# Shaping a nanobody against an archaeal exosome protein

The surface covered by this nanobody is largely a face of β-strands, where aromatic and aliphatic side chains mix with polar ones, bordered by an acidic loop. It belongs to an exosome protein from Euryarchaeota, and the sequence may represent a single domain.

Target: MNPFGIAWIQIETFSHATEDIEKVKSLLSKFFSFEVTYNINKTYGHFGNEINIVTVELSRNKEIKDFISNFISIIDKAHVLETLERRLDEDGILFVRMNKERVYNDDFTIDDNGDILISMKFVTYPKSREKVIENGKLLFSN

Starting nanobody: QVQLVESGGGLVQAGGSLRLSCAASGSSLERYKAGWYRQAPGKQRELVAAILSEDLRGYADSVKGRFTLSRDNAKNTVYLQMNSLKPEDTAVYYCNVIAGHRYWGQGTQVTVSS

The two are predicted to dock like this:
């Protein structure tokens, strides 16, 4: 187990047909200090417009550790702390959203209506919501 | 742990309609990217429809305009309304949730006869 008690991390967004997919990958790369695998699924909106779903999944302890080190250095930790309990579901998954346009401009402000979804799964043994909340507080208090 | 239960499949004639349901337990679908995949015999599993945001749904080219994806957060359920069904839509339909790992339901059979 990594020192954060996190089992996996997922980051996902989507790309409209007029958007350069490589630019979206470049945008997501701002969250990583290492090379990642991009999973791309092509879809179409209600009006037939092309939409690509771009996803990165991390499950290796080294990658999770490196991601978290970068993440806590760029996110508004005070905002996460203020909203922590409502961002953690009963399964111990923390959700944070950001706006793609803002991230293009190196603005990592949390935006609950944003099109970037960052998810991370906290685990404790035995399972305890209180312990998950404590681990989240410790993570975002530094 | 997310558990997914699909229902609503069956036998229907070409041109007909079916509504598939996917009820989730163990976690809220509101926070997860949820969607539908299908697999016909001898073919790879393919994406049918997915929730991309609160107001945005993505559909495979083969089903756009005929299928509609919706979510009822109060019931923690995702629906796939399938209209104007064709024999080519015959497959096992799987609900899935993507949350770092991909979770699948058992699937529900849809058979469209000519």

Numbering runs sequentially along each chain rather than by an antibody scheme. All structures and outcomes here are computed, with no measured affinities behind them.

Initially, the binder's CDR1 residues Arg31 and Tyr32 rest on target Phe95, while Leu52 and Leu56 of CDR2 cover target Phe14 and Ile51. Substitutions are always in the binder, and each mutant is made from and compared with the incumbent, the best design so far.

## The strand face

The first mutant combines K33W and Y59W. Binder Lys33 grazes target Glu12 and Ile53, and Tyr59 makes a backbone hydrogen bond with target Tyr44. The mutant is predicted to bind worse and is set aside. It has no reliable pose, so contacts cannot show which tryptophan is responsible.

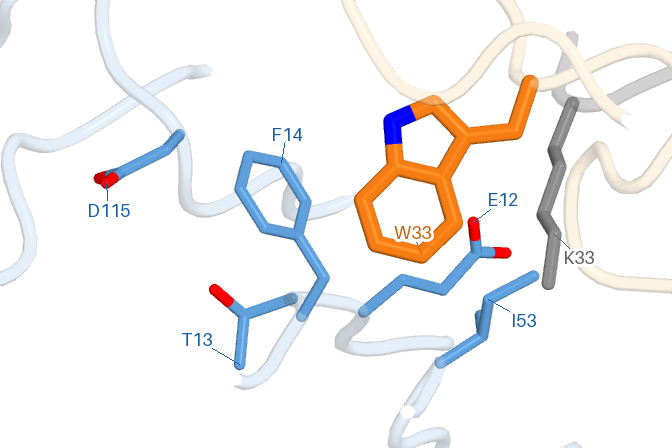
K33W near target Glu12, Phe14 and Ile53, with the old side chain gray, the new one orange and target residues blue. Here and below, any dashes link polar atoms that lie close in one sampled model; some don't hold up in repeat predictions, and the text doesn't count them.

A99W enlarges a CDR3 alanine that only brushes target Trp8. The result is a large predicted gain, and this mutant becomes the incumbent. Trp99 packs against and hydrogen-bonds to target Glu12, its backbone bonds to target Gln10, and binder Val2 and Arg31 gain backbone bonds too. The indole probably engages surface that alanine cannot reach.

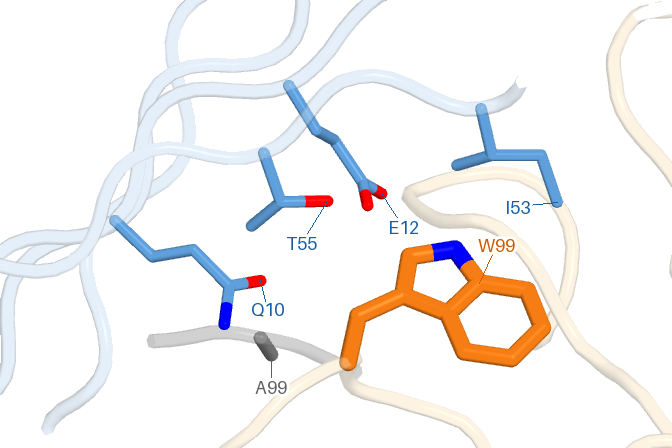
A99W near target Gln10, Glu12, Ile53 and Thr55, with the old binder superimposed on the new pose.

L52F and G100S alter a leucine lying on target Phe14, Ile51 and Ile53 and a glycine with no lasting contact. The modelled interaction gets weaker, and neither is kept. Phe52 adds target Thr43 to the leucine's partners and Ser100 remains unengaged, but binder Trp99 loses its hydrogen bonds. Either the bulkier ring or the less flexible loop could be shifting CDR3.

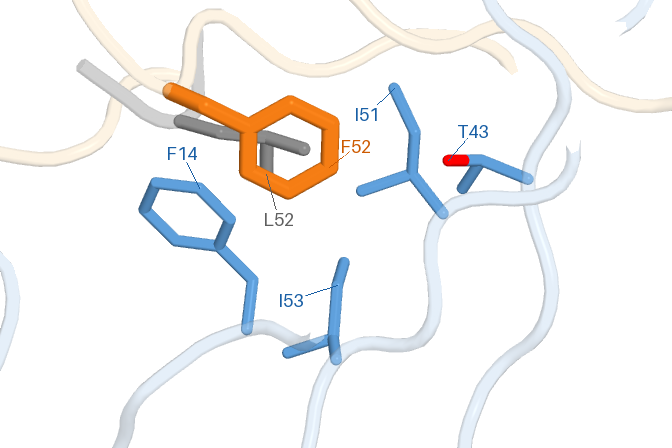
L52F among target Phe14, Thr43, Ile51 and Ile53.

Y32R removes a ring from target Phe95, while L52I reshapes the leucine on the Phe14 patch. The pair is predicted to destabilize the complex greatly and is dropped. No dependable pose emerges to explain why.

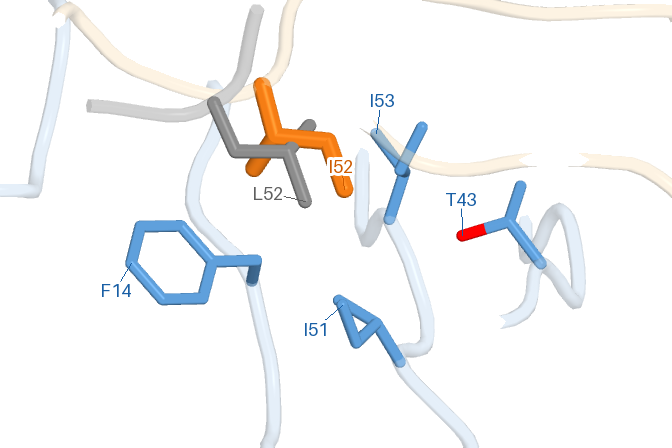
L52I beside target Phe14, Thr43, Ile51 and Ile53.

L52I next accompanies H101S, which replaces a histidine that packs and hydrogen-bonds with target Trp8 and Glu57. Predicted binding is about the same, so the incumbent stays. Ile52 preserves the leucine's contacts, while Ser101 merely skims target Glu57. Isoleucine thus seems tolerable, which casts suspicion on Y32R in the previous mutant.

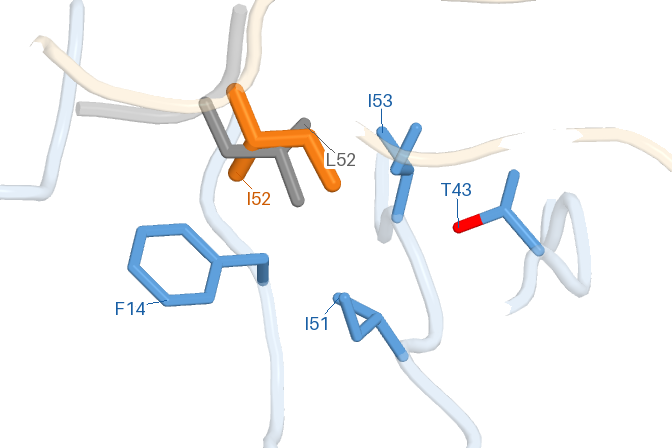
L52I with target Phe14, Thr43, Ile51 and Ile53.

## CDR1 and CDR3 along the sheet

Y32D, R57H and Y103N come together. Binder Tyr32 rests on target Phe95, Arg57 lightly meets target Tyr44, Gly45 and Ile51, and Tyr103 packs and hydrogen-bonds with target Asp91. The modelled interface improves, and all three are carried forward. Asp32 still touches target Phe95, His57 stays peripheral and Asn103 has no steady partner. Binder Ile98 gains packing on target Ile53, while Trp99 leaves target Glu12 and packs on Gln10 and Asn39. This resettling of CDR3 may help, but no single substitution can be credited.

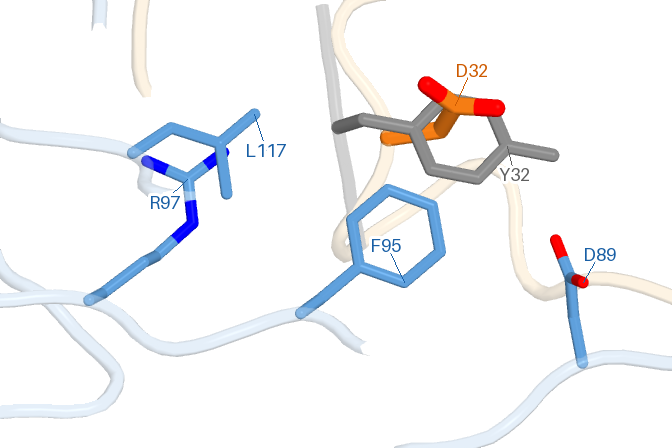
Y32D near target Asp89, Phe95, Arg97 and Leu117.

K33M and G100H replace a lysine that now salt-bridges to target Glu12 and packs on target Leu117, and the unengaged glycine. This brings a predicted loss, and the incumbent stands. Met33 retains only packing on target Glu12. His100 reaches target Trp8, Gln10 and Glu57, but binder His101 loses target Trp8, and Val2 and Gly26 lose contacts with the acidic loop. The histidine may win its contacts at its neighbours' expense.

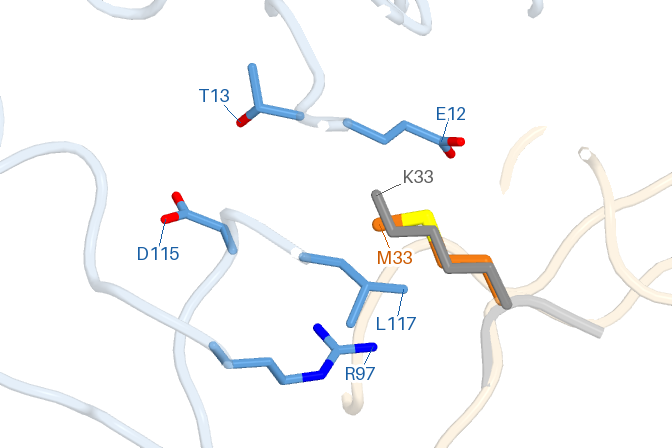
K33M near target Glu12, Arg97, Asp115 and Leu117.

Another mutant pairs K33M, at that same lysine, with W99G, removing an indole that lies on target Gln10, Asn39 and Thr55 and hydrogen-bonds to Thr55. It is predicted to bind better and becomes the incumbent. Met33 packs on target Glu12, Phe14 and Leu117. Gly99 makes little contact, but the backbone of binder Ile98 bonds to target Gln10, and that of Gln1 to target Asp91. Glycine may let CDR3 settle while methionine fills a partly hydrophobic site, though their contributions are not separated.

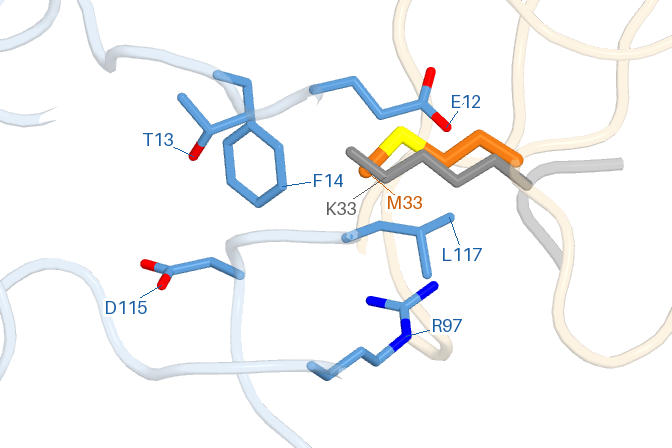
K33M among target Glu12, Thr13, Phe14 and Leu117.

## The acidic loop and the rim

S27P and Y59F each remove a hydroxyl. Binder Ser27 hydrogen-bonds to target Asp89 and Glu90, and Tyr59 pairs its backbone with target Tyr44. The modelled interface deteriorates, so both are discarded. Phe59 keeps the backbone bond, whereas Pro27 only packs against target Asp89 and Asp91. Proline cannot donate hydrogen bonds, making it the likelier cause.

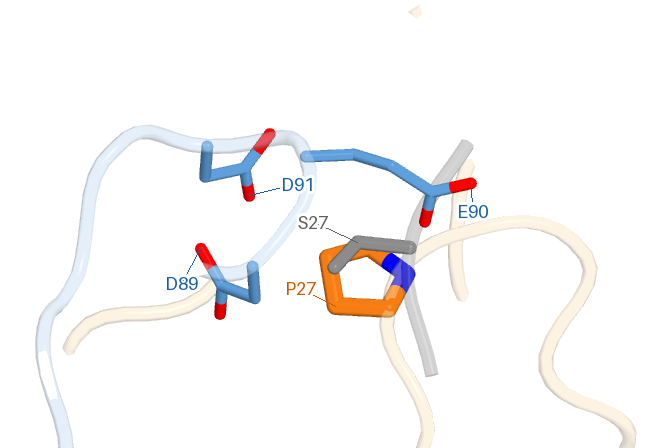
S27P beside target Asp89, Glu90 and Asp91.

H101S, now alone, shortens the histidine lying on target Trp8. It is predicted to destabilize the complex and is not retained. Serine still touches Trp8, but binder Gln1 and Arg102 lose their bonds to target Asp91, and binder Asp32 comes close to the like-charged target Glu12. Histidine may help position its neighbours in this incumbent, although its earlier replacement alongside L52I had little effect.

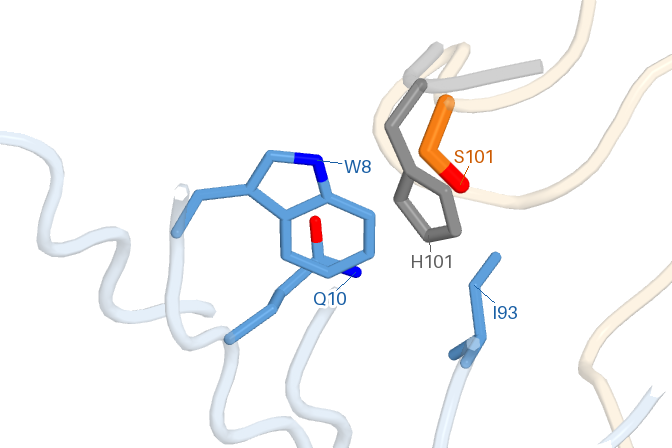
H101S near target Trp8, Gln10 and Ile93.

G26K, R31Q and D32Y remodel CDR1. Binder Gly26 grazes target Glu90, and Asp32 touches target Phe95. Arg31 packs on target Asp89 and Phe95, bonds to the backbone of target Arg86, and uses its own backbone to bond to target Arg97. A large predicted loss rules the mutant out. Lys26 packs on target Glu90 and Tyr32 bonds to target Asp89, but Gln31 holds only Phe95 and Arg97 of the arginine's partners. Losing arginine's reach and charge plausibly outweighs the additions.

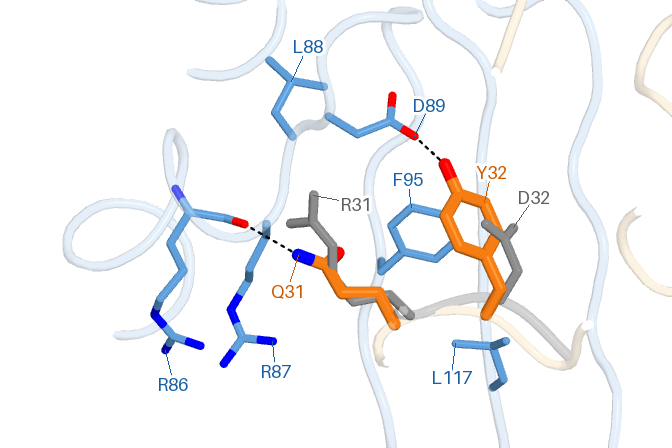
R31Q and D32Y near target Arg86, Arg87, Asp89 and Phe95.

H57T changes a histidine at the fringe of target Tyr44, Gly45, His46 and Ile51. The modelled interaction is essentially unchanged, and the incumbent remains. Threonine makes the same glancing contacts, suggesting that this side chain contributes little.

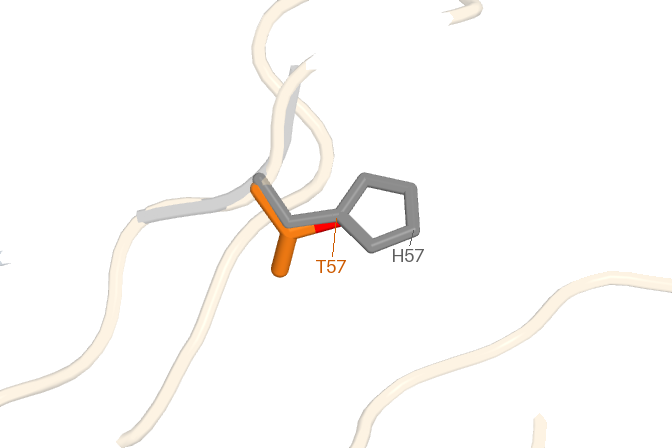
H57T, with no target residue close enough to be drawn.

## CDR3 and its CDR1 neighbours

I98R and R102W alter opposite sides of CDR3. Binder Ile98 packs on target Glu12 and Ile53 and bonds through its backbone to target Gln10, while Arg102 salt-bridges to target Asp89 and Asp91 and lies on Ile93. The mutant is predicted to bind far worse and is dropped. Arg98 forms a salt bridge with target Glu12 but gives up Gln10 and Ile53, and Trp102 just brushes target Trp8. The new ion pair apparently cannot repay these losses.

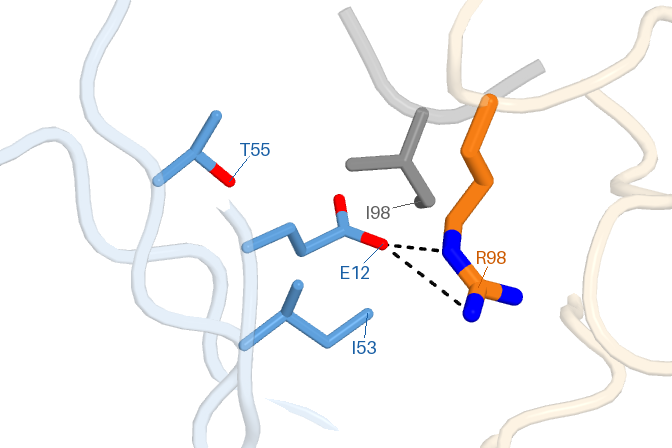
I98R near target Glu12, Ile53 and Thr55.

H101S, R102F and N103Y replace the histidine on target Trp8, the arginine at the acidic loop and an unengaged asparagine. The modelled interaction gets much weaker, and none is kept. Ser101 has no steady contact, Phe102 lies on target Trp8 and Glu57, and Tyr103 packs on target Asp91. Aromatic packing seems a poor exchange for the salt bridges.

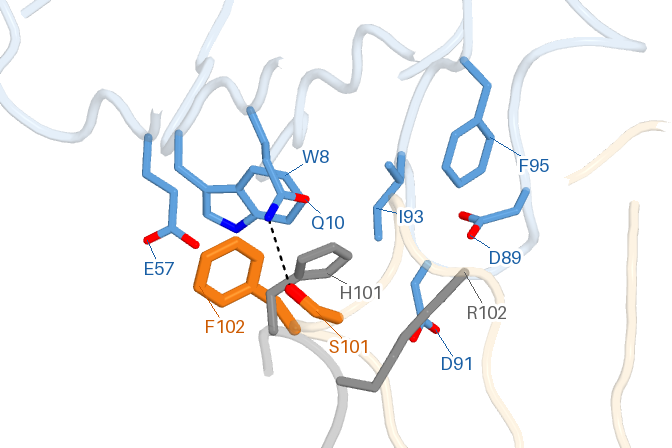
R102F and H101S near target Trp8, Glu57, Asp89 and Asp91.

R31H and G99L change the arginine spanning target Arg86, Asp89 and Phe95 and the glycine skimming target Gln10 and Glu57. The modelled interface deteriorates sharply, leaving the incumbent in place. Like glutamine, His31 loses target Arg86 and Asp89. Leu99 packs on target Gln10, Glu12 and Thr55, while binder Ile98 loses Gln10 and Glu12. Either change could be costly, although the earlier gain with Trp99 argues against blaming size alone.

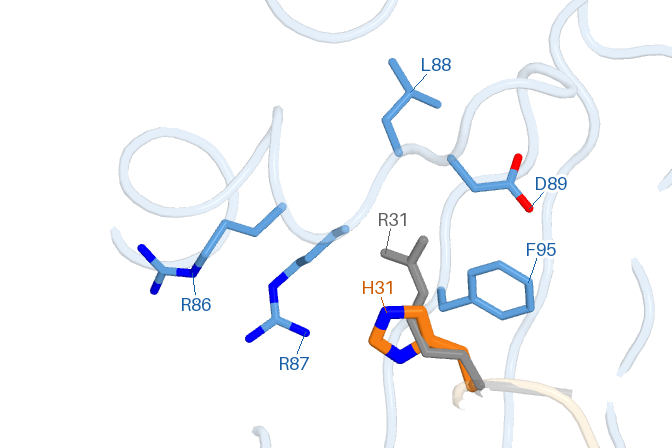
R31H near target Arg86, Arg87, Asp89 and Phe95.

R102E alone reverses the charge facing target Asp89 and Asp91. The predicted loss is large, and arginine is retained. Glu102 abandons these aspartates and target Ile93 for a salt bridge with target Lys121, and binder Gln1, Met33 and Ile98 also shed contacts. Together with the aromatic replacements, this suggests that the acidic loop needs a positive partner here.

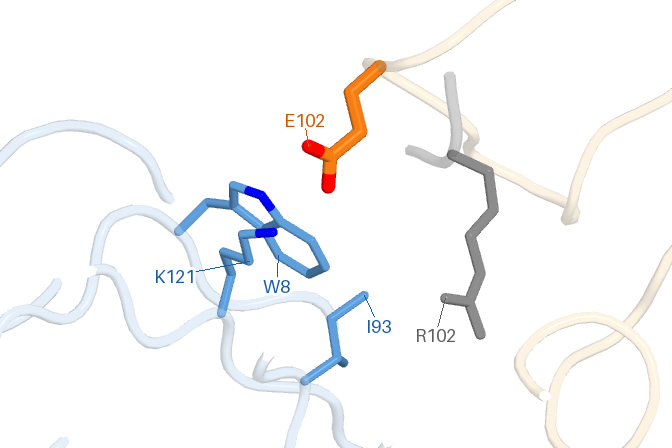
R102E near target Trp8, Ile93 and Lys121, with the old binder superimposed on the new pose.

S28I, D32R and H101S replace residues that respectively graze target Glu90, touch target Phe95 and pack on target Trp8. This mutant is predicted to bind worse and is set aside. Ile28 finds no stable partner, and Ser101 bonds to target Glu57. Arg32 bonds to target Gln10, salt-bridges to Glu12 and packs on Phe95 and Leu117, but binder Gln1, Val2 and Arg31 lose contacts with the acidic loop. Arg32 may draw the binder away from that loop, though H101S alone already brings a predicted loss.

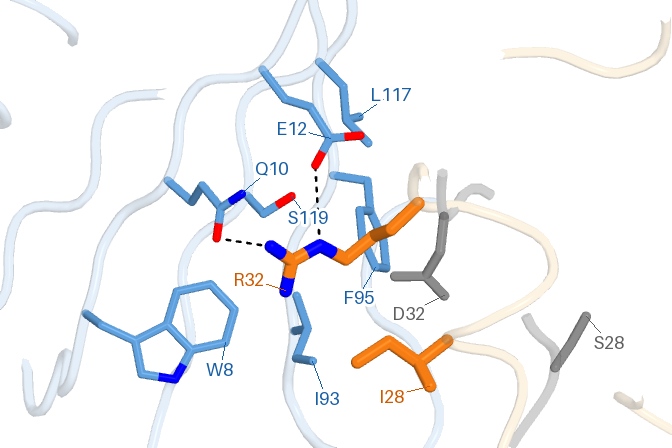
D32R and S28I, with target Gln10, Glu12, Phe95 and Leu117.

I98V, G99S and R102P shorten the isoleucine on target Glu12 and Ile53, enlarge the glycine near target Gln10 and remove the arginine from the acidic loop. The combination is predicted to destabilize the complex severely and is not kept. Without a trustworthy pose the cause is uncertain, but it fits the other losses seen when Arg102 is replaced.

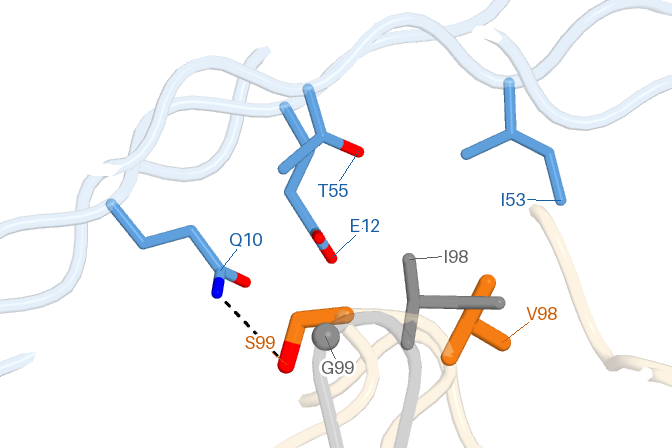
I98V and G99S near target Gln10, Glu12, Ile53 and Thr55.

## What the target favors

The best design overall is the incumbent produced by K33M with W99G. Relative to the start it carries Y32D, K33M, R57H, A99G and Y103N, and it is predicted to bind far better, with a confidently modelled interface.

Final nanobody: QVQLVESGGGLVQAGGSLRLSCAASGSSLERDMAGWYRQAPGKQRELVAAILSEDLHGYADSVKGRFTLSRDNAKNTVYLQMNSLKPEDTAVYYCNVIGGHRNWGQGTQVTVSS

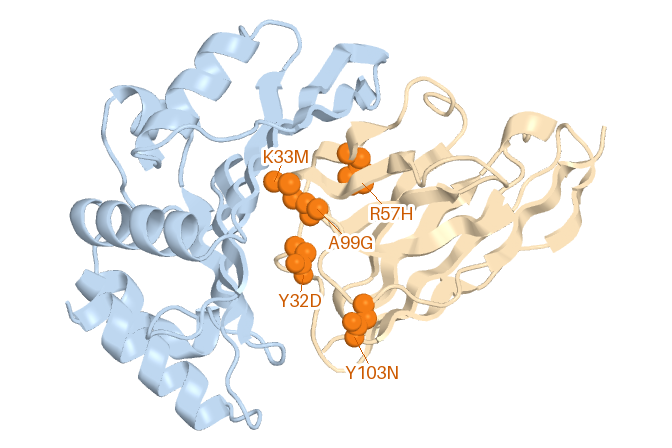
The final complex, with the target pale blue, the binder pale orange and side chains that differ from the start as orange spheres.

The predictions favor positive charge and hydrogen-bond donors at the target's acidic loop, Asp89 to Asp91. Binder Arg102 has the most direct support, with Arg31 and Ser27 implicated by combined substitutions. Backbone bonds from binder Gln1 and Val2 complete this edge.

On the strand face, the models favor moderate-sized hydrophobic side chains: binder Met33, Leu52 or Ile52, Leu56 and Ile98 over target Phe14, Ile51, Ile53 and Leu117. Binder His101 suits target Trp8, and the backbone at binder position 59 pairs with target Tyr44. Binder position 57 looks permissive, while position 99 depends on context, with tryptophan and glycine each featuring in a predicted gain.

Above all, the predictions argue against an acidic or uncharged residue at binder position 102. More tentatively, they disfavor shortening Arg31, placing arginine at position 32 or 98, replacing Gly100, and any added contact on the sheet that costs the binder its hold on the acidic loop.